# Substitutions in an antibody Fv against a VRR-NUC domain-containing protein

The target is a VRR-NUC domain-containing protein from Sphingomonadales.

Target sequence: MAAPWFMQEARKRTAGKRRSGSGKRADGMAERPVQRGAIRLLAMHGVEAVHVPNGTHLAGDKLARIKQMAALRKDGLRPGFPDLILFNRKVQLQVGFLEVKREIGNDLSEDQEDWRDDLIAWGFPWAMIRLPEEAVAAIREWGWIR

Starting heavy (HC) and light (LC) chains, each numbered sequentially: VH: EVQLVQSGAEVKKPGASVKVSCKASGYTFTKHILYWVRQAPGQGLEWIGEISPRLLITNFNEKFKSRATLTVDTSTSTAYLELSSLRSEDTAVYYCARPNRDHYWGQGTLVTVSS VL: DIQMTQSPSSLSASVGDRVTITCKASQNIFGQIAWFQQKPGKAPKGLIRSASTLLSGVPSRFSGSGSGTDFTLTISSLQPEDFATYYCQQRTRLPRTFGQGTKVEIK

This is the structural model for those sequences.
């Protein structure tokens, strides 16, 4: 029996918690600290960042998870949606998207690339970040701040 | 296996229009965007624009925006580039490409514009 | 518009050499860079997406790295079939833009 999705995610989070006491690992910052740091820095610039929990926990064995995913897709789930929706609180209708990755790790998945292409085609700004300060760099490049 | 097969070479006079086709196979045509790129003889690659077959949204390099039209026919999984008011500097090989995942390119279509 | 500047514009190298090609973006592209190989009379062929991810069937002697505005394509041990022109492309913003190309020639 293959390990449940939630056990695989828990192992990833546990592996990322081996730290030197400064909040950093030898292989760089884990994804959650990147995301939380990005949210804090964005708030300082008047940008509301809303987390979209794309990694839905699926319980049970392999067959049960396949059925659950099929149901979620019927509910409108499309895998790979960006981790954060950004709203500029100072400018109406100014919305952007951030994909968050750990500092050292894999690039975009196929589903994430599809979303990037669609969002850019629709005219939304999109960026992938691996460090909290890159969120601020992204909104600067988008012209939301100076 | 993903394939992009383009229409054959064309010779045009200045002021005419050309329409290049790109037939896609081996994937769900509406899932991915298609680029159009050109390369003049001895020159680099120049992005003309892109189309989403699902969204029917086009985006263009400003240089081509007034003269280029991108369309698709989803029933035949075919994309089209039409370029009007041709000039001699439009002589190039025109490519369609699917950029995401493994990058797939058509074989290219030589368009020659001469008096 | 994001300008992509490659260097060098050409280079000569021998089989077995380590080759490094750089691409500098006029602004942060957040790792959204692809690399392509093109041989004369042929369509471009993808090598790398997202700065460092090798595409299917690309030999492991090719690698990509970089962040922010500065990116590098490396061929660790040049082979006879690697003599070609190489292009980078940014994919973070519209319009999509290519570097001007780097021609790798046999010495």
């Amino acid at each position: 029996m293959a390990a449940p999705w939630f056990m695989q995610e828990a192992r990833k989070r546990t592996a990322g918690k081996r730290r030197s006491g400064s909040g950093k690992r030898a292989d760089g910052m884990a994804e959650r600290p990147v995301q939380r740091g990005a949210i804090r820095l964005l708030a300082m610039h008047g940008v509301e960042a809303v987390h979209v929990p794309n990694g839905t926990h699926l319980a049970g064995d392999k067959l049960a998870r396949i059925k659950q995913m099929a149901a979620l897709r019927k509910d409108g789930l499309r895998p790979g949606f960006p981790d954060l929706i950004l709203f500029n609180r100072k400018v109406q209708l100014q919305v952007g998207f951030l994909e968050v990755k750990r500092e050292i790790g894999n690039d975009l998945s196929e589903d994430q690339e599809d979303w990037r292409d669609d969002l850019i085609a629709w005219g939304f700004p999109w960026a992938m970040i691996r460090l909290p300060e890159e969120a601020v760099a992204a909104i600067r490049e988008w012209g939301w701040i100076r | 296996e993903v394939q992009l097969v383009q229409s054959g070479a064309e010779v045009k006079k200045p002021g005419a229009s050309v329409k290049v086709s790109c037939k896609a196979s081996g994937y769900t045509f509406t899932k991915h965007i298609l680029y159009w790129v050109r390369q003049a003889p001895g020159q680099g690659l120049e992005w003309i624009g892109e189309i989403s077959p699902r969204l029917l949204i086009t985006n263009f390099n400003e240089k081509f925006k007034s003269r280029a039209t991108l369309t698709v026919d989803t029933s035949t999984s075919t994309a089209y580039l039409e370029l009007s008011s041709l000039r001699s500097e439009d002589t190039a090989v025109y490519y369609c490409a699917r950029p995401n995942r493994d990058h797939y390119w058509g074989q290219g279509t030589l368009v020659t514009v001469s008096s | 518009d994001i300008q992509m500047t490659q260097s060098p514009s050409s280079l000569s190298a021998s089989v077995g050499d380590r080759v490094t090609i750089t691409c500098k973006a006029s602004q942060n592209i957040f790792g959204q860079i692809a690399w392509f190989q093109q041989k004369p009379g042929k369509a471009p062929k993808g090598l790398i997406r997202s700065a460092s991810t090798l595409l299917s069937g690309v030999p492991s002697r090719f690698s990509g790295s970089g962040s922010g505005t500065d990116f590098t394509l490396t061929i660790s041990s040049l082979q006879p079939e690697d003599f070609a022109t190489y292009y980078c492309q940014q994919r973070t913003r519209l319009p999509r833009t290519f570097g001007q190309g780097t021609k790798v020639e046999i010495k």

All structures and binding effects described here are computed, not measured.

## LC p.Phe30Ile

With isoleucine replacing LC Phe30 in CDR-L1, the mutant is predicted to bind far worse than the starting design. The phenylalanine lies against target Ala127, Ala137, Ala138 and Glu141, whereas the mutant cannot be placed reliably on the target. A smaller, branched side chain probably cannot cover this patch as the ring does. The starting sequence remains the working design.

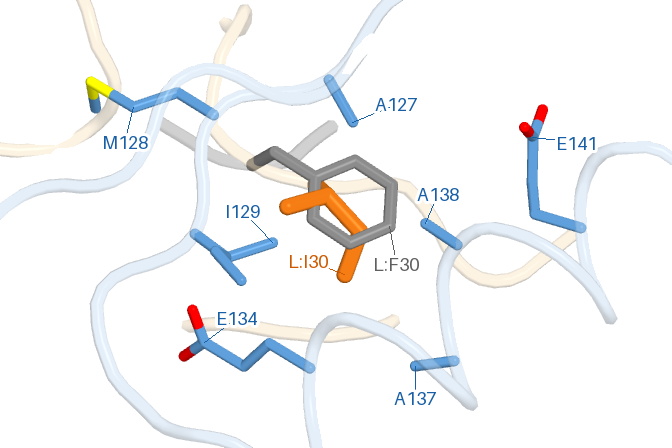
LC p.Phe30Ile near target Ala127, Ala137, Ala138 and Glu141, with the old side chain gray, the new one orange and target residues blue. Here and below, any dashes link polar atoms that lie close in one sampled model; the description keeps to bonds found in a majority of the models.

## LC p.Ser52Thr

Changing LC Ser52 in CDR-L2 to threonine leaves predicted affinity essentially unchanged. Serine only grazes target Asp107, and threonine makes no lasting contact, although LC Arg49 gains a salt bridge to that aspartate. The position appears peripheral, and serine stays.

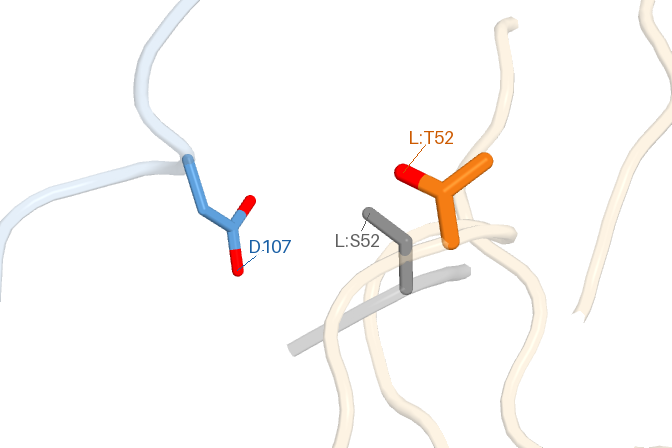
LC p.Ser52Thr beside target Asp107.

## LC p.Gln32Tyr

Predicted affinity is lower when tyrosine replaces LC Gln32 in CDR-L1. Glutamine hydrogen-bonds to target Arg116 and rests on Trp126. Tyrosine instead contacts target Arg116, Asp117 and Ile120, with a hydrogen bond to Asp117. Despite some gains elsewhere, LC Phe30 loses target Ala137, HC Leu55 loses target Asp118, and HC Lys31 loses its salt bridge. The bulky ring may shift the whole interface, and it is not kept.

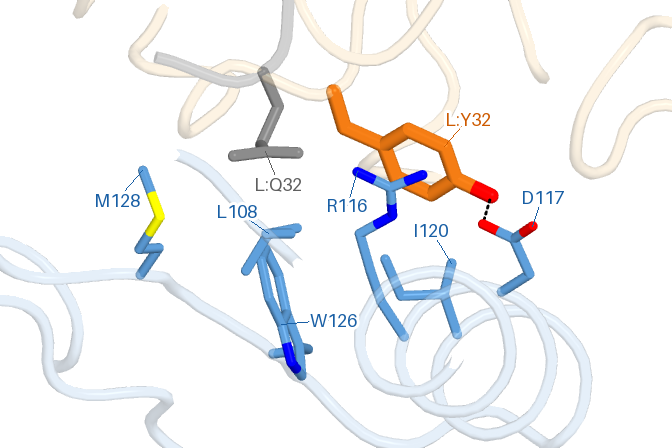
LC p.Gln32Tyr among target Arg116, Asp117, Ile120 and Trp126.

## HC p.Pro99Ser

Serine in place of HC Pro99 in CDR-H3 gives a mutant that is predicted to bind better. Neither residue contacts the target consistently here, so the effect is probably indirect: removing proline's backbone constraint may let the loop settle differently. HC Arg101 gains a hydrogen bond to the backbone of target Leu108 while losing its salt bridge to Glu110, and LC Arg49 pairs with target Asp107. This mutant becomes the working design.

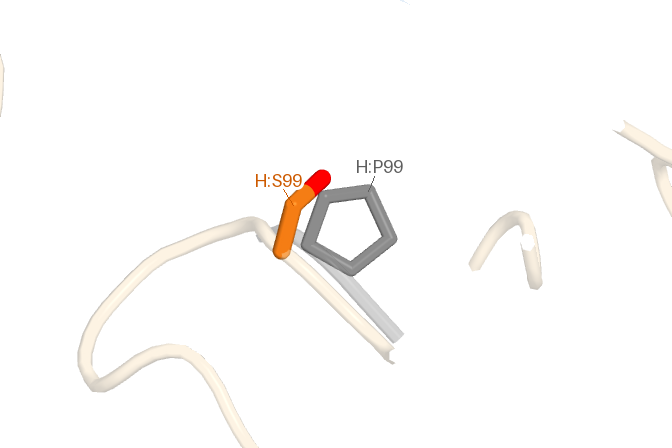
HC p.Pro99Ser, with no target residue close enough to be drawn.

## HC p.Leu55Asp

When HC Leu55 in CDR-H2 becomes aspartate, predicted affinity is much lower. Leucine sits against target Asp118 and Trp122, while aspartate offers only a hydrogen bond to Trp122. Neighboring HC Ile57 also loses target Ala121. The likely costs are lost hydrophobic contact and a negative charge brought near an acidic surface. Leucine is retained.

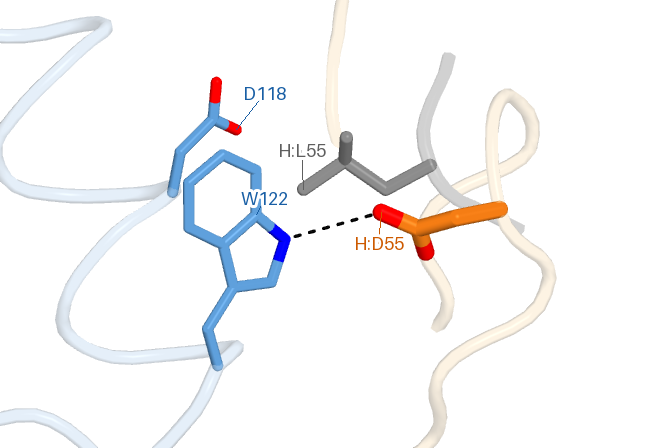
HC p.Leu55Asp beside target Asp118 and Trp122.

## HC p.His32Lys

Substituting lysine for HC His32 in CDR-H1 raises predicted affinity. Histidine hydrogen-bonds to target Glu110 and Asp114, and lysine forms salt bridges with both. These carboxylates lie one helical turn apart, which plausibly suits a flexible, positively charged side chain. HC Lys32 joins HC Ser99 in the working design.

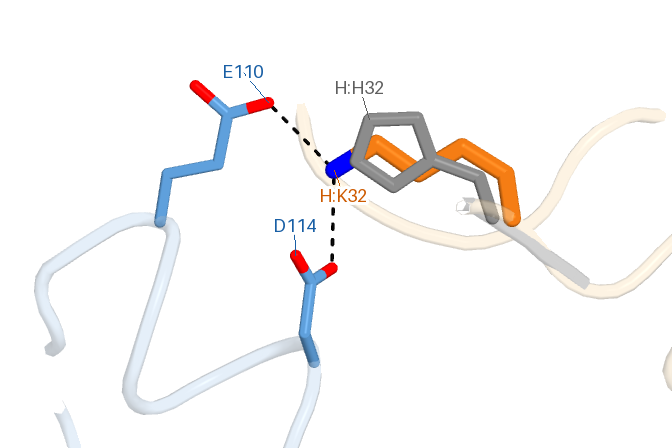
HC p.His32Lys with target Glu110 and Asp114.

## HC p.Lys32His, LC p.Thr53Ser and LC p.Thr92Ile

This mutant restores HC His32, puts serine at LC position 53 in CDR-L2 and isoleucine at LC position 92 in CDR-L3, and is predicted to bind about as well as the working design. Histidine trades two salt bridges for a hydrogen bond to target Asp114. LC Ser53 preserves threonine's hydrogen bond to target Asp107. LC Ile92 settles against target Trp126, which threonine only brushes. Gains and losses may cancel, but the individual effects are not separated. The working design is unchanged.

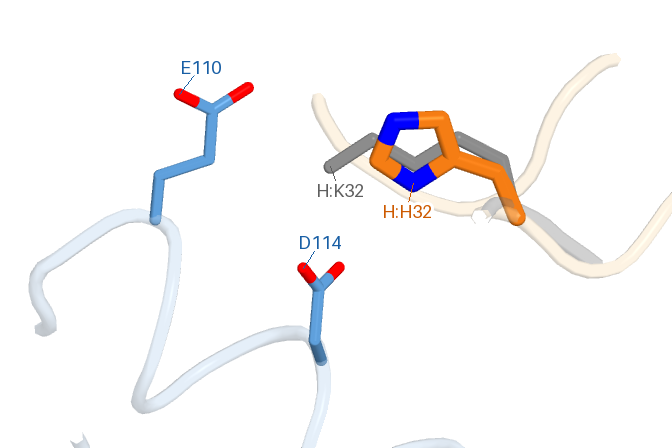
HC p.Lys32His with target Glu110 and Asp114.

## LC p.Gln32Leu

The mutant carrying leucine instead of LC Gln32 is predicted to bind worse. Leucine still touches target Arg116 and Trp126 but cannot hydrogen-bond to the arginine. Tyrosine also loses this bond, which suggests that glutamine's amide supplies something packing alone does not. Glutamine stays.

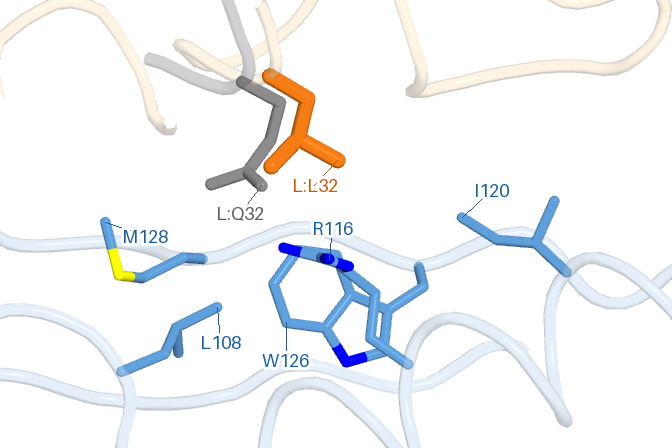
LC p.Gln32Leu near target Arg116 and Trp126.

## HC p.Leu55Pro, HC p.Ile57Phe and HC p.Asn100Arg

Predicted affinity is far lower with proline and phenylalanine at HC positions 55 and 57 in CDR-H2 and arginine at HC position 100 in CDR-H3. Proline gives up leucine's contacts with target Asp118 and Trp122, though phenylalanine keeps isoleucine's contact with Trp122 and adds Ala121. Arginine replaces asparagine's hydrogen bonds to target Asp114 and Asp117 with salt bridges to Glu110 and Asp114.

Meanwhile, HC Arg54 and HC Arg101 lose their salt bridges to target Asp118 and Glu113, respectively. Losing HC Leu55 is a plausible cause, given the aspartate mutant, but any of the three substitutions could contribute. None is carried forward.

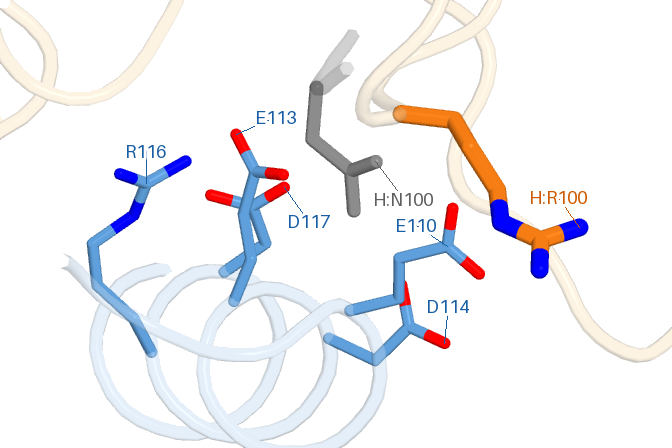
HC p.Asn100Arg among target Glu110, Glu113, Asp114, Arg116 and Asp117.

## HC p.Leu34Met, HC p.Ile57Leu and LC p.Thr92Ile

Combining HC Met34 in CDR-H1, HC Leu57 and LC Ile92 gives higher predicted affinity. Neither leucine nor methionine at HC position 34 has a persistent target contact. HC Leu57 covers target Ala121 as well as the Trp122 that isoleucine reaches, and LC Ile92 again turns a glancing contact with target Trp126 into steady packing. HC Asn100 also moves a hydrogen bond from target Asp114 to Arg116.

Fuller hydrophobic contact around the two tryptophans is a reasonable explanation, although no single substitution can be credited. All three enter the working design.

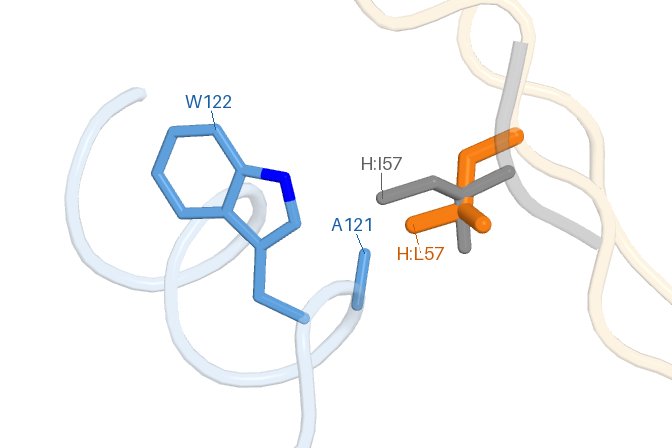
HC p.Ile57Leu beside target Ala121 and Trp122.

## HC p.Asn59Gln

Lengthening HC Asn59 in CDR-H2 to glutamine lowers predicted affinity. Both amides hydrogen-bond to the backbone of target Ala121, and glutamine adds packing there, so the local contacts do not explain the result. Farther away, HC Asn100 exchanges its bonds to target Arg116 and Asp117 for one to Asp114, perhaps reflecting a less favorable fit. Asparagine is retained.

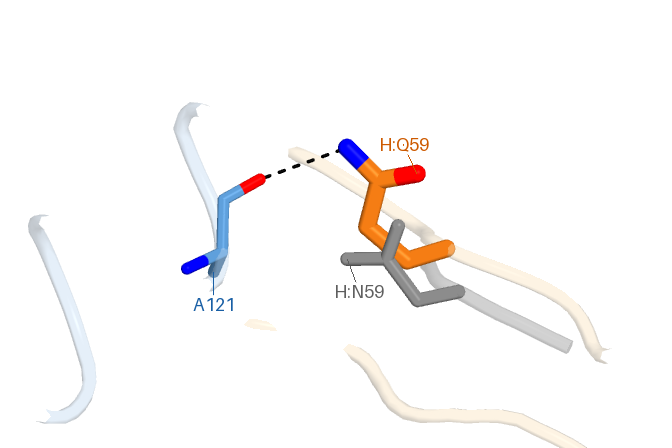
HC p.Asn59Gln beside target Ala121.

## LC p.Ile92Met

With methionine replacing LC Ile92, the Fv is predicted to bind worse. Methionine keeps the contact with target Trp126 and also reaches Ala127, so lost contacts do not account for the outcome. Its more flexible side chain may cost more to hold in place. Isoleucine stays.

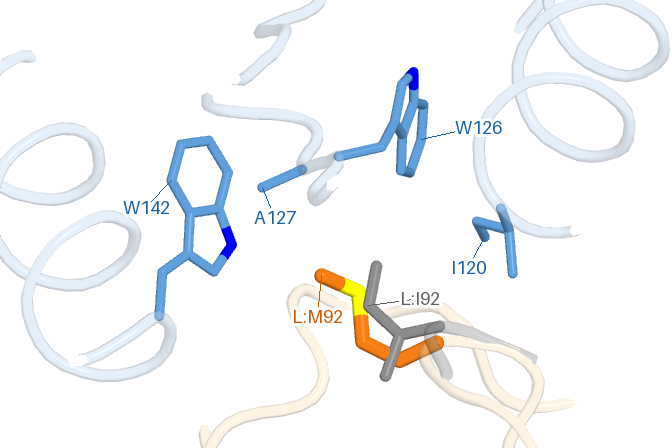
LC p.Ile92Met near target Ile120, Trp126, Ala127 and Trp142.

## LC p.Phe30Ser, LC p.Ser50Leu and LC p.Leu94Met

A mutant with one substitution in each LC loop, Ser30, Leu50 and Met94, is predicted to bind much worse. LC Ser30 touches target Ala127 and hydrogen-bonds to the backbone of Met128, but abandons Ala137, Ala138 and Glu141. LC Leu50 lies against target Asp107 and Leu108, where serine makes little contact, and LC Met94 meets target Ile120 as leucine does. Loss of the aromatic ring is the likeliest cause, in line with LC p.Phe30Ile, although it is not isolated here. All three are discarded.

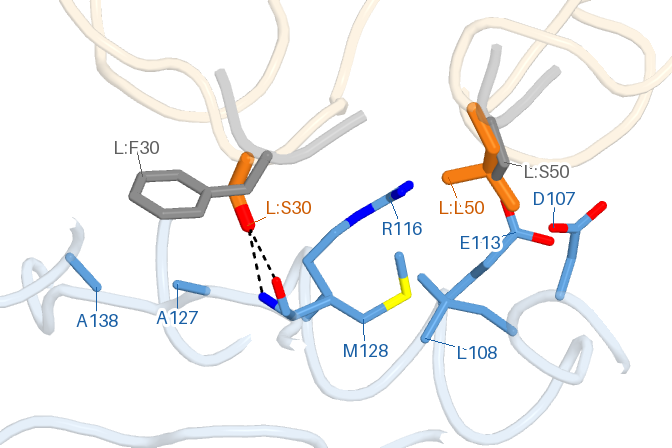
LC p.Phe30Ser and LC p.Ser50Leu with target Asp107, Leu108, Ala127, Met128 and Ala138.

## HC p.Asn59Ala

Predicted affinity is lower when HC Asn59 is trimmed to alanine. The hydrogen bond to the backbone of target Ala121 disappears, and no stable contact replaces it. Together with the glutamine mutant, this suggests that both the amide and its reach matter. Asparagine remains.

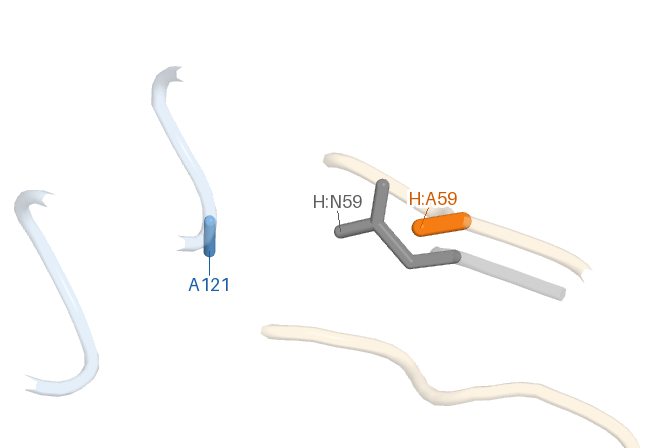
HC p.Asn59Ala beside target Ala121.

## The final design

The best design carries HC p.His32Lys, HC p.Leu34Met, HC p.Ile57Leu, HC p.Pro99Ser and LC p.Thr92Ile. It is predicted to bind far better than the starting design, and its interface is modelled with confidence.

Final sequence: VH: EVQLVQSGAEVKKPGASVKVSCKASGYTFTKKIMYWVRQAPGQGLEWIGEISPRLLLTNFNEKFKSRATLTVDTSTSTAYLELSSLRSEDTAVYYCARSNRDHYWGQGTLVTVSS VL: DIQMTQSPSSLSASVGDRVTITCKASQNIFGQIAWFQQKPGKAPKGLIRSASTLLSGVPSRFSGSGSGTDFTLTISSLQPEDFATYYCQQRIRLPRTFGQGTKVEIK

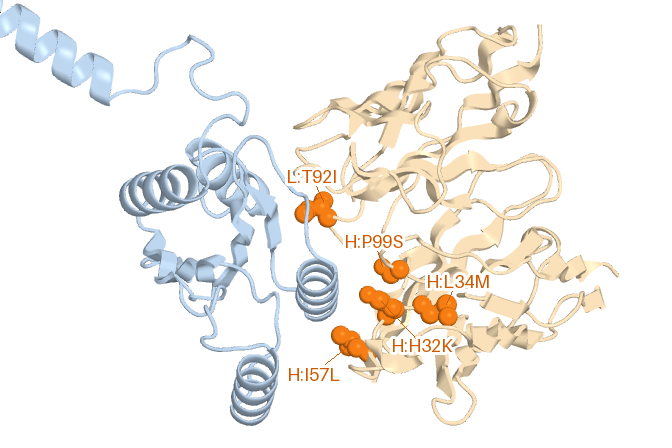
The final complex, with the target pale blue, the binder pale orange and side chains that differ from the start as orange spheres.

## What this target wants from a binder

Along the target's acidic helix, the predictions favor positive and polar side chains. HC Lys32 pairs with target Glu110 and Asp114, HC Arg101 and LC Arg49 with target Glu113, and HC Arg54 with target Asp118. In the final model, the smaller HC Ser99 and HC Asn100 both hydrogen-bond to target Asp117.

On the nonpolar patches, they favor an aromatic ring at LC position 30 over target Ala127, Ala137 and Ala138, leucines at HC positions 55 and 57 against target Trp122, and isoleucine at LC position 92 against target Trp126. Support for HC Leu57 comes only from a combined mutant. Two amides are also preferred: LC Gln32 for target Arg116, and HC Asn59 for the backbone of target Ala121.

The predictions disfavor removing the LC Phe30 ring, placing an acid at HC position 55, exchanging LC Gln32 for leucine or tyrosine, resizing HC Asn59 and using methionine at LC position 92. Added contacts alone do not ensure higher predicted affinity.